The starting design is an antibody Fv against an Hpt domain-containing protein from Desulfovibrio. All structures and outcomes here are model predictions, not experimental results.

Target: MHEPITTAWMEEMTVKRPALVARMFAVFLEEEPKRLEAVRKALADGDAETLRFLAHSLKGASAALGAEILRGHCLALEQAAGSGDLTTAPACLLDLERELDRVFGFMRGHLDRAATA

Starting design: VH: DVQLQESGPSLVKPSQTLSLTCSVTGDSPALFFGSWIRKFPGNRLEYMGYVFLSEFTEYNPSLKSRISITRDTSKNQYYLDLNSVTTEDTATYYCANILLDYWGQGTLVTVSA VL: DIVLTQSPATLSVTPGNSVSLSCRASQSIGNYVHWYQQKSHESPRLLIKAASKLDSGIPSRFSGSGSGTDFTLSINSVETEDFGMYFCQQDNNEFLTFGGGTKLEIK

Here is the predicted structure of the unmutated complex.
């Protein structure tokens, strides 16, 4: 099991841009639950175009944060939406949601340690 | 091939808006975290600001009322708009990745009547 | 704002000699200082991160030291390709700033 955010990313970012890491995590924790709700609605509505766009956007955010496992699940959802295969999208979304929860937990843990250090 | 490339006008008149484009490689993380830096003729560097995710920005306080950084993921680009320019805004403008360890080659913008 | 003051503004050196460049912060910034080199008509290049850690591919003749408010970039046995501008940069807990730079030139 690999970490939600790669060790390489964390080490480099905490060395070069330590104050930025906390701001990025806080923004992600605030914004991405809203995006996930939009993803759920797009899937429920059968709106493949919106679903693909939202998955693509979260994939890009994941790449920027070194969240490689999450990026992979976002890619799978994006591909399912892009091909119009909405029968596999619910399973892709479940995998995405599980990994996103891991990323949220990692980020909250980091912010909690920074506040008490 | 270049990951980041600045483009836009090389000459802008005072009081106008300076608008620049940073073109990025399609899968580059810089598209989702993009920054702008400028170097004045006296070799002073100034970090101008960045855009992160859909709409989060942080701007240099000295530019706060004049600057806007936006992006268009469908074009693989992010942008700098600097309003109400003066000759003091003459500089070489760079876009750069989140870590500031990869910079575009820079584009010189002269503000002159 | 955190002001980074670099000194001297210009440093003339004969190749083969060693030099030290100073960066002083207006308030304590821990070790969150980075050093960049910029040669004429080139983009800045990261040399040292977190005051003392060499970036990948940077020659070992470069080194950094300091913490708090006083930081030093040292170049042991300066080579002809080392001439140019050197900047310090911080991103501790206020908006990112650069120092005014030191020009390293041939004596």
């Amino acid at each position: 099991m690999h970490e939600p955010i790669t060790t390489a990313w964390m080490e480099e970012m905490t060395v070069k841009r330590p104050a930025l890491v906390a701001r990025m995590f806080a923004v992600f924790l605030e914004e991405e639950p809203k995006r996930l709700e939009a993803v759920r609605k797009a899937l429920a509505d059968g709106d493949a175009e919106t679903l693909r766009f939202l998955a693509h956007s979260l994939k890009g955010a994941s790449a920027a944060l070194g969240a490689e496992i999450l990026r992979g699940h976002c890619l799978a959802l994006e591909q399912a939406a892009g091909s119009g295969d909405l029968t596999t999208a619910p399973a892709c979304l479940l995998d995405l949601e599980r990994e996103l929860d891991r990323v949220f937990g990692f980020m909250r843990g980091h912010l909690d340690r920074a506040a008490t250090a | 091939d270049v990951q980041l490339q600045e483009s836009g006008p090389s000459l802008v008149k005072p009081s106008q808006t300076l608008s620049l484009t940073c073109s990025v490689t399609g899968d580059s993380p810089a598209l989702f975290f993009g920054s702008w830096i400028r170097k004045f003729p006296g070799n002073r560097l100034e970090y101008m600001g960045y855009v992160f995710l859909s709409e989060f920005t942080e701007y240099n306080p000295s530019l706060k009322s004049r600057i806007s950084i936006t992006r268009d993921t469908s074009k693989n680009q992010y942008y700098l708009d600097l309003n109400s320019v003066t000759t003091e805004d003459t500089a070489t403008y760079y876009c750069a990745n989140i870590l500031l360890d990869y910079w575009g080659q820079g584009t010189l913008v002269t503000v002159s009547a | 704002d955190i002001v980074l003051t670099q000194s001297p503004a210009t440093l003339s050196v004969t190749p083969g000699n060693s030099v030290s460049l100073s960066c002083r912060a207006s308030q304590s910034i821990g070790n969150y200082v980075h050093w960049y080199q910029q040669k004429s008509h080139e983009s800045p290049r990261l040399l040292i991160k977190a005051a003392s850690k060499l970036d990948s591919g940077i020659p070992s003749r470069f080194s950094g030291s300091g913490s708090g408010t006083d930081f030093t970039l040292s170049i042991n046995s300066v080579e002809t390709e080392d001439f140019g501008m050197y900047f310090c940069q911080q991103d501790n807990n206020e908006f990112l700033t650069f120092g005014g730079g030191t020009k390293l030139e041939i004596k």

Binder residues carry H: (heavy chain) or L: (light chain), and target residues have no prefix. Numbering runs sequentially along each chain.

The Fv sits on a mostly helical surface. In CDR-H2, H:Tyr50, H:Phe52 and H:Leu53 cover a nonpolar patch made of Leu20, Met24, Val27, Phe28 and Ala61, while H:Glu58 pairs with Arg23. CDR-H3 and the light chain gather around Lys16 and the loop residue Arg17. Each step mutates the parent, meaning the best design so far.

## Step 1

H:Tyr50, H:Asp101 and L:His34 each go to Trp, and H:Ile98 to Glu. The tyrosine touches Leu20, the aspartate lies near Glu12, the histidine holds Lys16, and the isoleucine nestles among Met13, Leu20 and Met24.

Predicted binding is greatly reduced, and no reliable pose emerges. A charge among nonpolar residues, or crowding by the indoles, could be responsible.

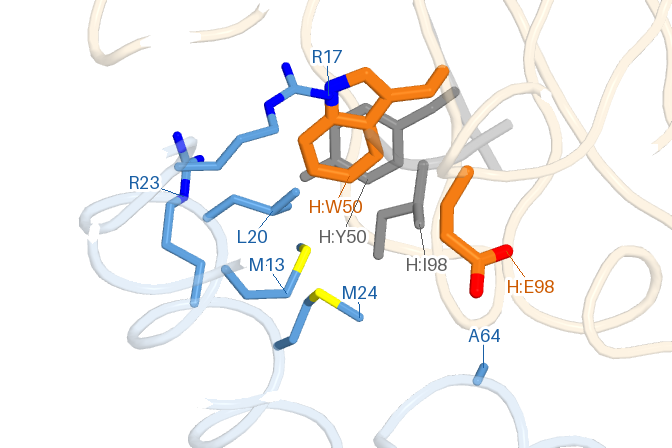
H:Ile98 to Glu and H:Tyr50 to Trp near Met13, Leu20 and Met24, with old side chains gray, new ones orange and target residues blue. Dashes in these pictures mark polar contacts in a single prediction; the text goes by what most predictions agree on, which may be fewer bonds.

## Step 2

The mutations are H:Leu53 to Phe, H:Ser54 to Asn, H:Phe56 to His and H:Leu99 to Thr. H:Leu53 meets Val27, Phe28 and Ala61, H:Ser54 grazes Glu31 and Arg35, H:Phe56 rests on Val27, and H:Leu99 touches Glu12, Met13 and Lys16.

This design ranks higher and becomes the parent. H:Phe53 additionally reaches Met24, Ala64 and Leu65, and H:Asn54 hydrogen-bonds to Glu31, Glu32 and Arg35. H:His56 also bonds to Glu31, while H:Thr99 leaves Glu12. Fuller nonpolar packing and polar partners for the charged rim probably help, though their shares cannot be separated.

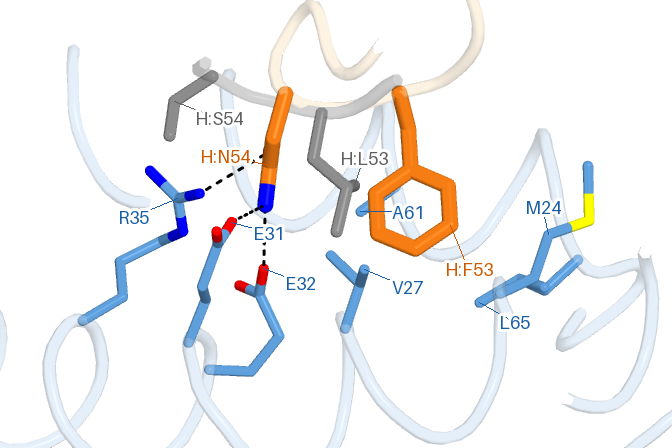
H:Leu53 to Phe and H:Ser54 to Asn, with Met24, Glu31, Glu32, Arg35 and Leu65.

## Step 3

H:Phe52, on Met24 and Val27, goes to Tyr, and L:Ala50, at the edge of Val15, to Gly. H:Asn54 and H:Glu58, partners of the charged rim and Arg23 respectively, both go to Met.

The set is predicted to be very harmful, and the binder's placement becomes uncertain. One plausible cause is that methionine cannot replace those hydrogen bonds or the salt bridge.

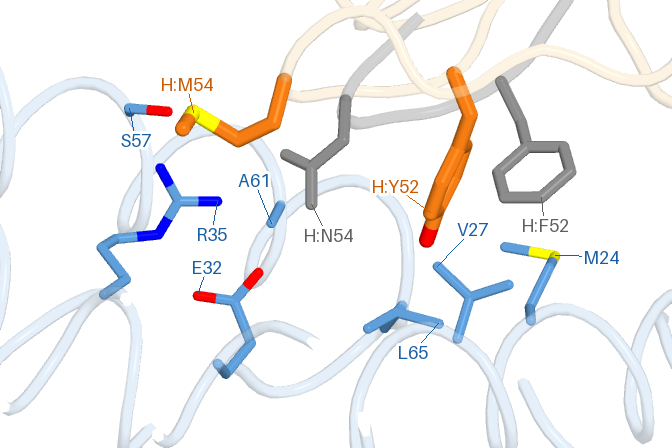
H:Phe52 to Tyr and H:Asn54 to Met, with Met24, Val27, Glu32 and Arg35.

## Step 4

This step takes H:Ile98 to Met, L:His34 to Asp and L:Asp91 to Arg. The isoleucine touches Leu20 and Arg17, the histidine bonds to the Lys16 backbone, and the aspartate forms a salt bridge with Arg17.

Predicted affinity is far lower. H:Met98 keeps the old contacts, but L:Asp34 loses hold of Lys16. L:Arg91 bonds to the backbone of Val15 and Lys16, yet brings a positive charge against Lys16 and Arg17, which is likely costly.

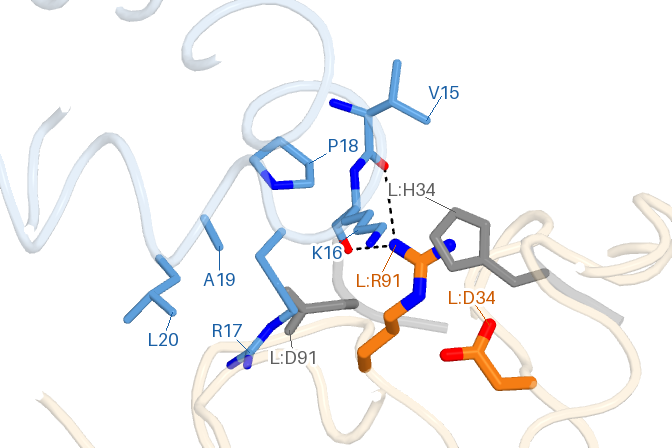
L:Asp91 to Arg and L:His34 to Asp beside Val15, Lys16 and Arg17.

## Step 5

The only mutation is H:Phe52 to Ile, replacing a ring that lies against Met24 and Val27.

Predicted binding is improved, so the isoleucine is carried forward. It retains just Met24, and neighboring H:Phe53 gives up Ala64. The contacts do not explain the gain; perhaps isoleucine's shape fits more easily beside that ring.

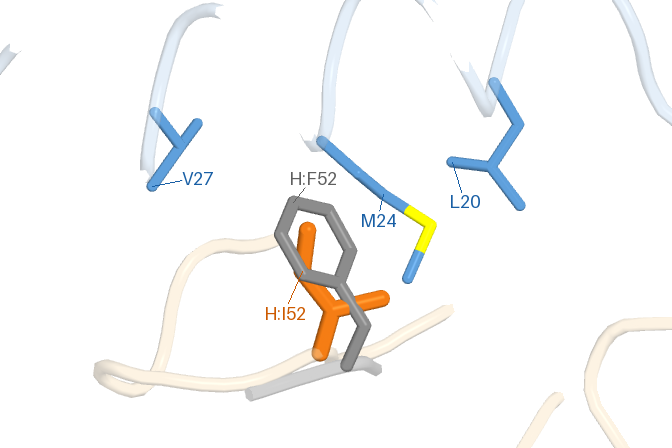
H:Phe52 to Ile near Leu20, Met24 and Val27.

## Step 6

H:Pro29 goes to Val, H:Tyr50 to Ser and H:Phe53 to Leu. The proline now has no stable contact, the tyrosine covers Leu20, and the phenylalanine spans the nonpolar patch.

The variant ranks far lower. H:Ser50 falls short of Leu20, H:Leu53 misses Ala61, and H:Asn54 loses its bonds to Glu31 and Arg35. Removing both rings probably leaves the patch poorly covered.

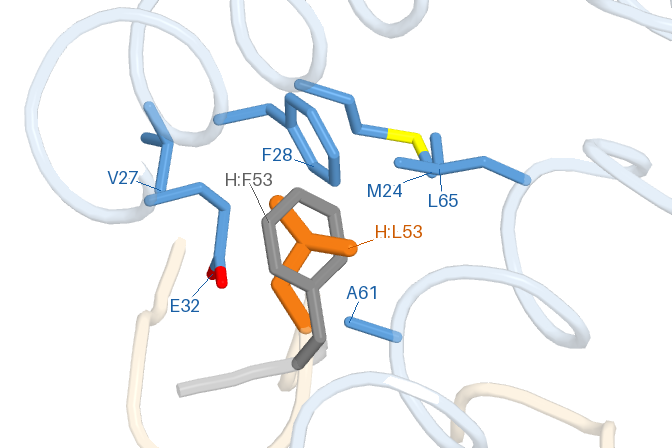
H:Phe53 to Leu among Met24, Phe28, Ala61 and Leu65.

## Step 7

Here H:Phe32 and H:Phe53 go to Met, H:Ile52 to Val and H:Asp101 to Glu. H:Phe32 lacks a lasting contact, H:Ile52 and H:Phe53 share Met24 in the patch, and H:Asp101 pairs with Lys16 near Glu12.

Predicted binding is sharply reduced. With no trustworthy pose to inspect, looser CDR-H2 packing is only a guess at the cause.

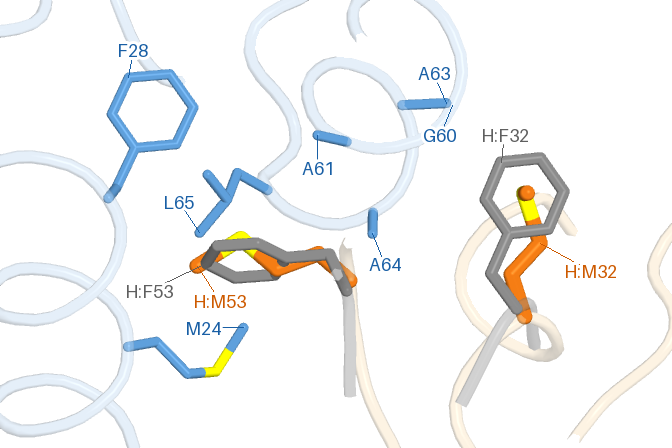
H:Phe53 to Met and H:Phe32 to Met, with Met24, Phe28, Ala61 and Ala64.

## Step 8

In CDR-L3, L:Asp91 goes to Gly, L:Asn92 to Lys and L:Glu94 to Leu. The aspartate pairs with Arg17, the asparagine brushes Ala19, and the glutamate has no regular partner.

The combination is predicted to be helpful and gives the new parent. L:Leu94 lies against Ala19, Leu20 and Arg23, and its backbone hydrogen-bonds to Arg17. L:Gly91 and L:Lys92 only skim the target. The added nonpolar contact may outweigh the lost salt bridge.

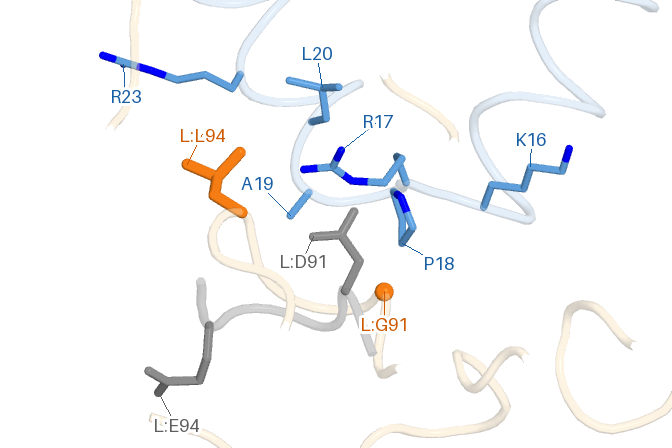
L:Asp91 to Gly and L:Glu94 to Leu, with Arg17, Ala19, Leu20 and Arg23.

## Step 9

L:Lys92, in faint contact with Pro18 and Ala19, goes to Val.

Predicted affinity is lower, so lysine stays. Valine still grazes Ala19, and the contacts offer no clear reason. Its branching may disturb the loop, or the lost charge may matter.

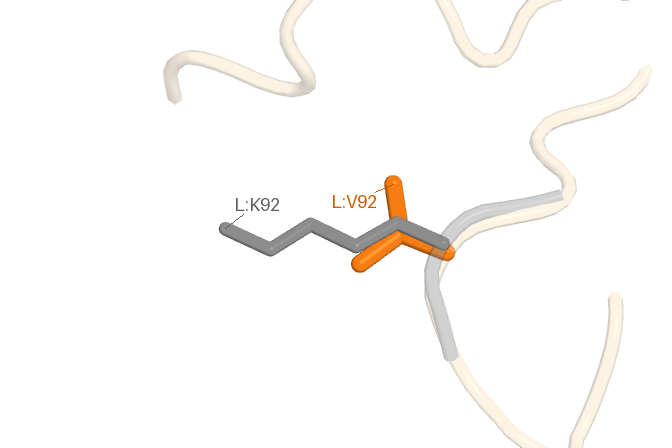
L:Lys92 to Val, with no target residue near enough to draw.

## Step 10

L:Lys53 to Thr alters a CDR-L2 residue that just reaches Val15.

The mutation is predicted to be harmless, but the parent stands. Threonine makes no stable contact, L:Tyr32 picks up Val15, and L:His34 loses its bond to Lys16. This position appears peripheral.

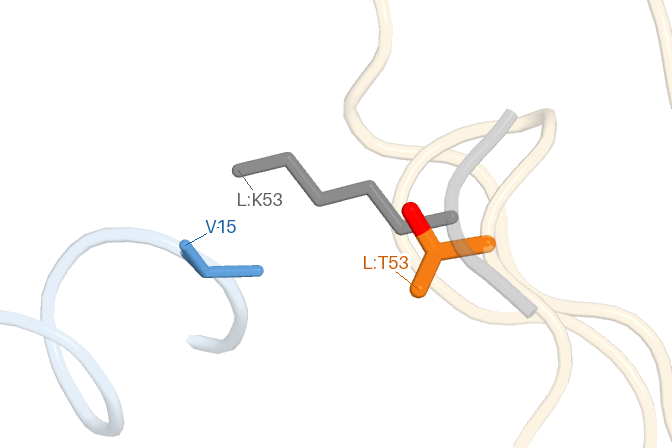
L:Lys53 to Thr beside Val15.

## Step 11

H:Ala30 goes to Ser, L:Gly30 to Arg and L:Asn93 to Thr. Only the asparagine reaches the target, lightly, at Ala19.

Predicted binding is essentially unchanged, and none is kept. L:Thr93 brushes Ala19 as before and the others remain unengaged, which likely explains the tolerance.

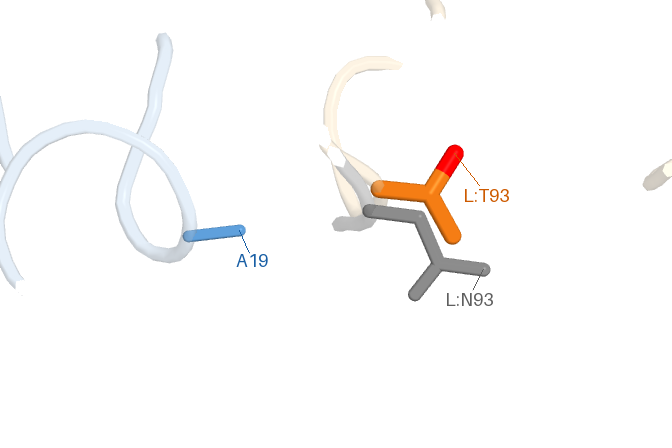
L:Asn93 to Thr next to Ala19.

## Step 12

The mutations are H:Pro29 to Ala, H:Ala30 to Ser, L:Gly91 to Asp and L:Leu96 to Ile. The heavy-chain pair has no firm contact, the glycine skirts Lys16 through Pro18, and the leucine leans on Arg17.

The design ranks lower. L:Asp91 restores the Arg17 salt bridge, but L:Ile96 scarcely reaches that residue and L:Leu94 loses Ala19. The charge pair seems not to repay the lost packing.

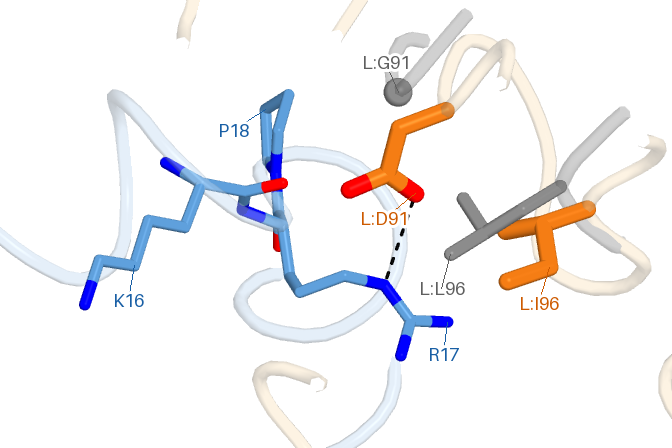
L:Gly91 to Asp and L:Leu96 to Ile around Lys16, Arg17 and Pro18.

## Step 13

H:Tyr50, on Leu20, goes to Ile, and H:Ile52, on Met24, to Met. L:His34, bonded to the Lys16 backbone, goes to Glu, and L:Lys92, near Pro18 and Ala19, to Gly.

Together they are predicted to be harmful. Every replacement makes only glancing contact, so thinner coverage of Leu20 and Met24 is a likely contributor.

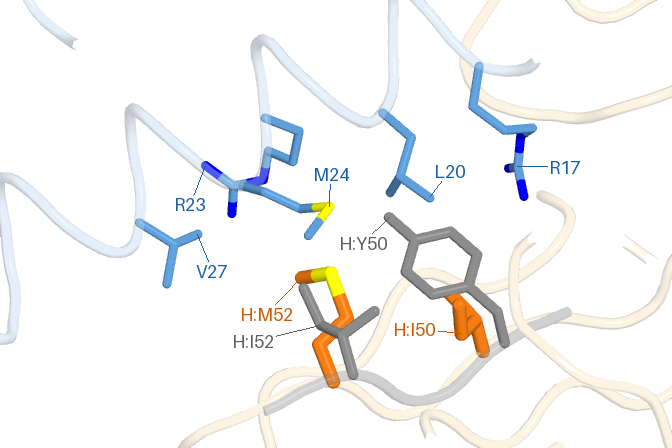
H:Tyr50 to Ile and H:Ile52 to Met, with Leu20 and Met24.

## Step 14

H:Phe33 and H:Phe53 go to Leu, H:Thr99 to Asp and L:Leu96 to Trp. In order, the old residues touch Ala64, the nonpolar patch, Met13 with Lys16, and Arg17.

Predicted affinity is lower. The leucines keep the old partners and L:Trp96 adds Leu20, but H:Asp99 sits close to Glu12, and H:Ile98 loses its backbone bond to Arg17. Charge repulsion may be unsettling CDR-H3.

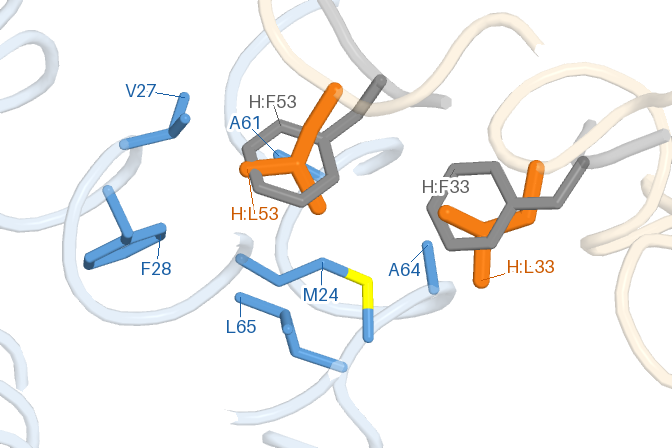
H:Phe53 to Leu and H:Phe33 to Leu, with Met24, Phe28 and Ala64.

## Step 15

This step takes H:Asn54 to Gly, H:Glu58 to Asp, L:Gly30 to Ser and L:Leu94 to Asp. The asparagine bonds to the charged rim, the glutamate pairs with Arg23, the glycine is unengaged, and the leucine covers Ala19, Leu20 and Arg23.

Predicted binding is reduced. H:Gly54 lets go of the rim, and the shorter H:Asp58 hardly reaches Arg23. A new salt bridge from L:Asp94 to Arg17 apparently cannot compensate.

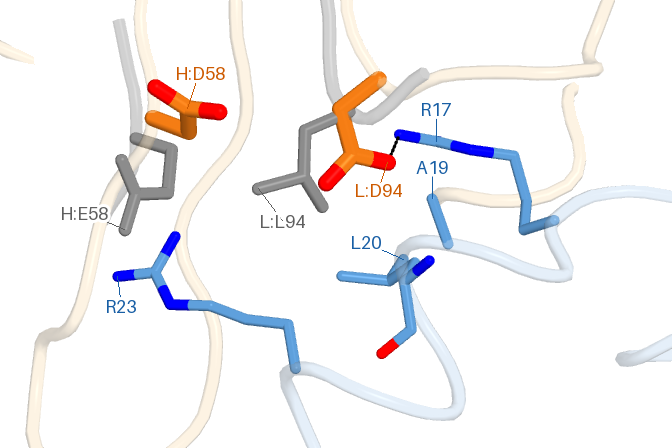
L:Leu94 to Asp and H:Glu58 to Asp near Arg17, Leu20 and Arg23.

## Step 16

H:Pro29 goes to Ser, H:Leu31 to Gly and L:Phe95 to Leu. None of the old residues touches the target consistently.

The variant ranks about level with the parent, which is retained. H:Gly31 grazes Gly60 and Ala64. H:Asn54 loses its bond to Glu31, suggesting that this particular bond is dispensable.

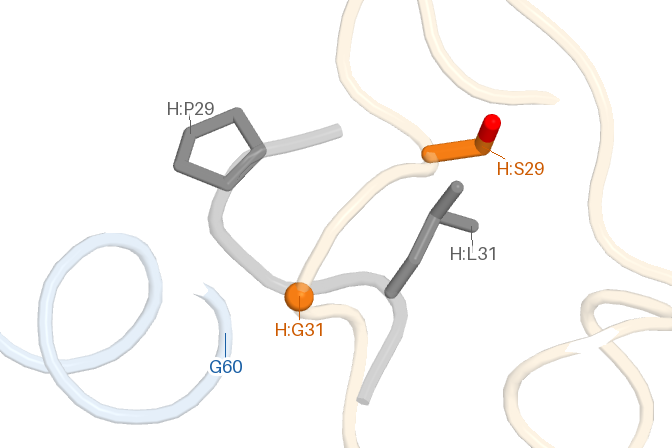
H:Leu31 to Gly and H:Pro29 to Ser near Gly60, with the old binder overlaid on the new pose.

## Step 17

H:Phe53, in the nonpolar patch, goes to Trp. H:Glu58, paired with Arg23, goes to Gln, and L:Leu94, over Ala19, Leu20 and Arg23, to Asp.

The result ranks lower. H:Trp53 bonds to Glu32 but loses Val27, H:Gln58 forfeits the salt bridge, and L:Asp94 exchanges its packing for salt bridges with Arg17 and Arg23. Again, new polar contacts seem a poor trade for nonpolar fit.

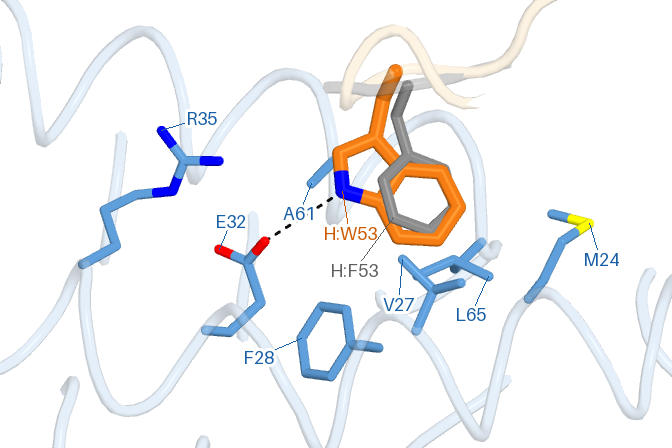
H:Phe53 to Trp among Met24, Val27, Phe28, Glu32 and Leu65.

## Final design

The best design comes from step 8, includes the mutations of steps 2 and 5, and ranks far higher than the start.

Final sequence: VH: DVQLQESGPSLVKPSQTLSLTCSVTGDSPALFFGSWIRKFPGNRLEYMGYVIFNEHTEYNPSLKSRISITRDTSKNQYYLDLNSVTTEDTATYYCANITLDYWGQGTLVTVSA VL: DIVLTQSPATLSVTPGNSVSLSCRASQSIGNYVHWYQQKSHESPRLLIKAASKLDSGIPSRFSGSGSGTDFTLSINSVETEDFGMYFCQQGKNLFLTFGGGTKLEIK

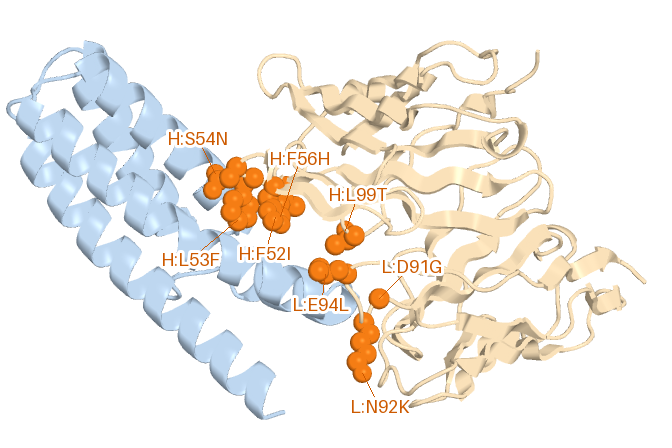
The final complex, with the target pale blue, the binder pale orange and side chains that differ from the start as orange spheres.

The predictions favor well-fitted nonpolar side chains from CDR-H2: phenylalanine at H:53 across Met24, Val27, Phe28, Ala61 and Leu65, isoleucine at H:52 on Met24, and tyrosine at H:50 on Leu20. The charged surroundings suit H:Asn54 at Glu31, Glu32 and Arg35, and H:Glu58 at Arg23. Around Arg17, they favor packing by H:Ile98, L:Leu94 and L:Leu96, alongside neutral H:Thr99, small L:Gly91 and L:Lys92. Of these preferences, only H:Ile52 over phenylalanine and L:Lys92 over valine rest on single mutations.

The lower-ranked combinations argue against shrinking the rings at H:50 and H:53, removing the polar groups at H:54 and H:58, placing acids at H:98 or H:99, or setting arginine against Lys16 and Arg17. They also disfavor giving up CDR-L3 packing to gain a salt bridge.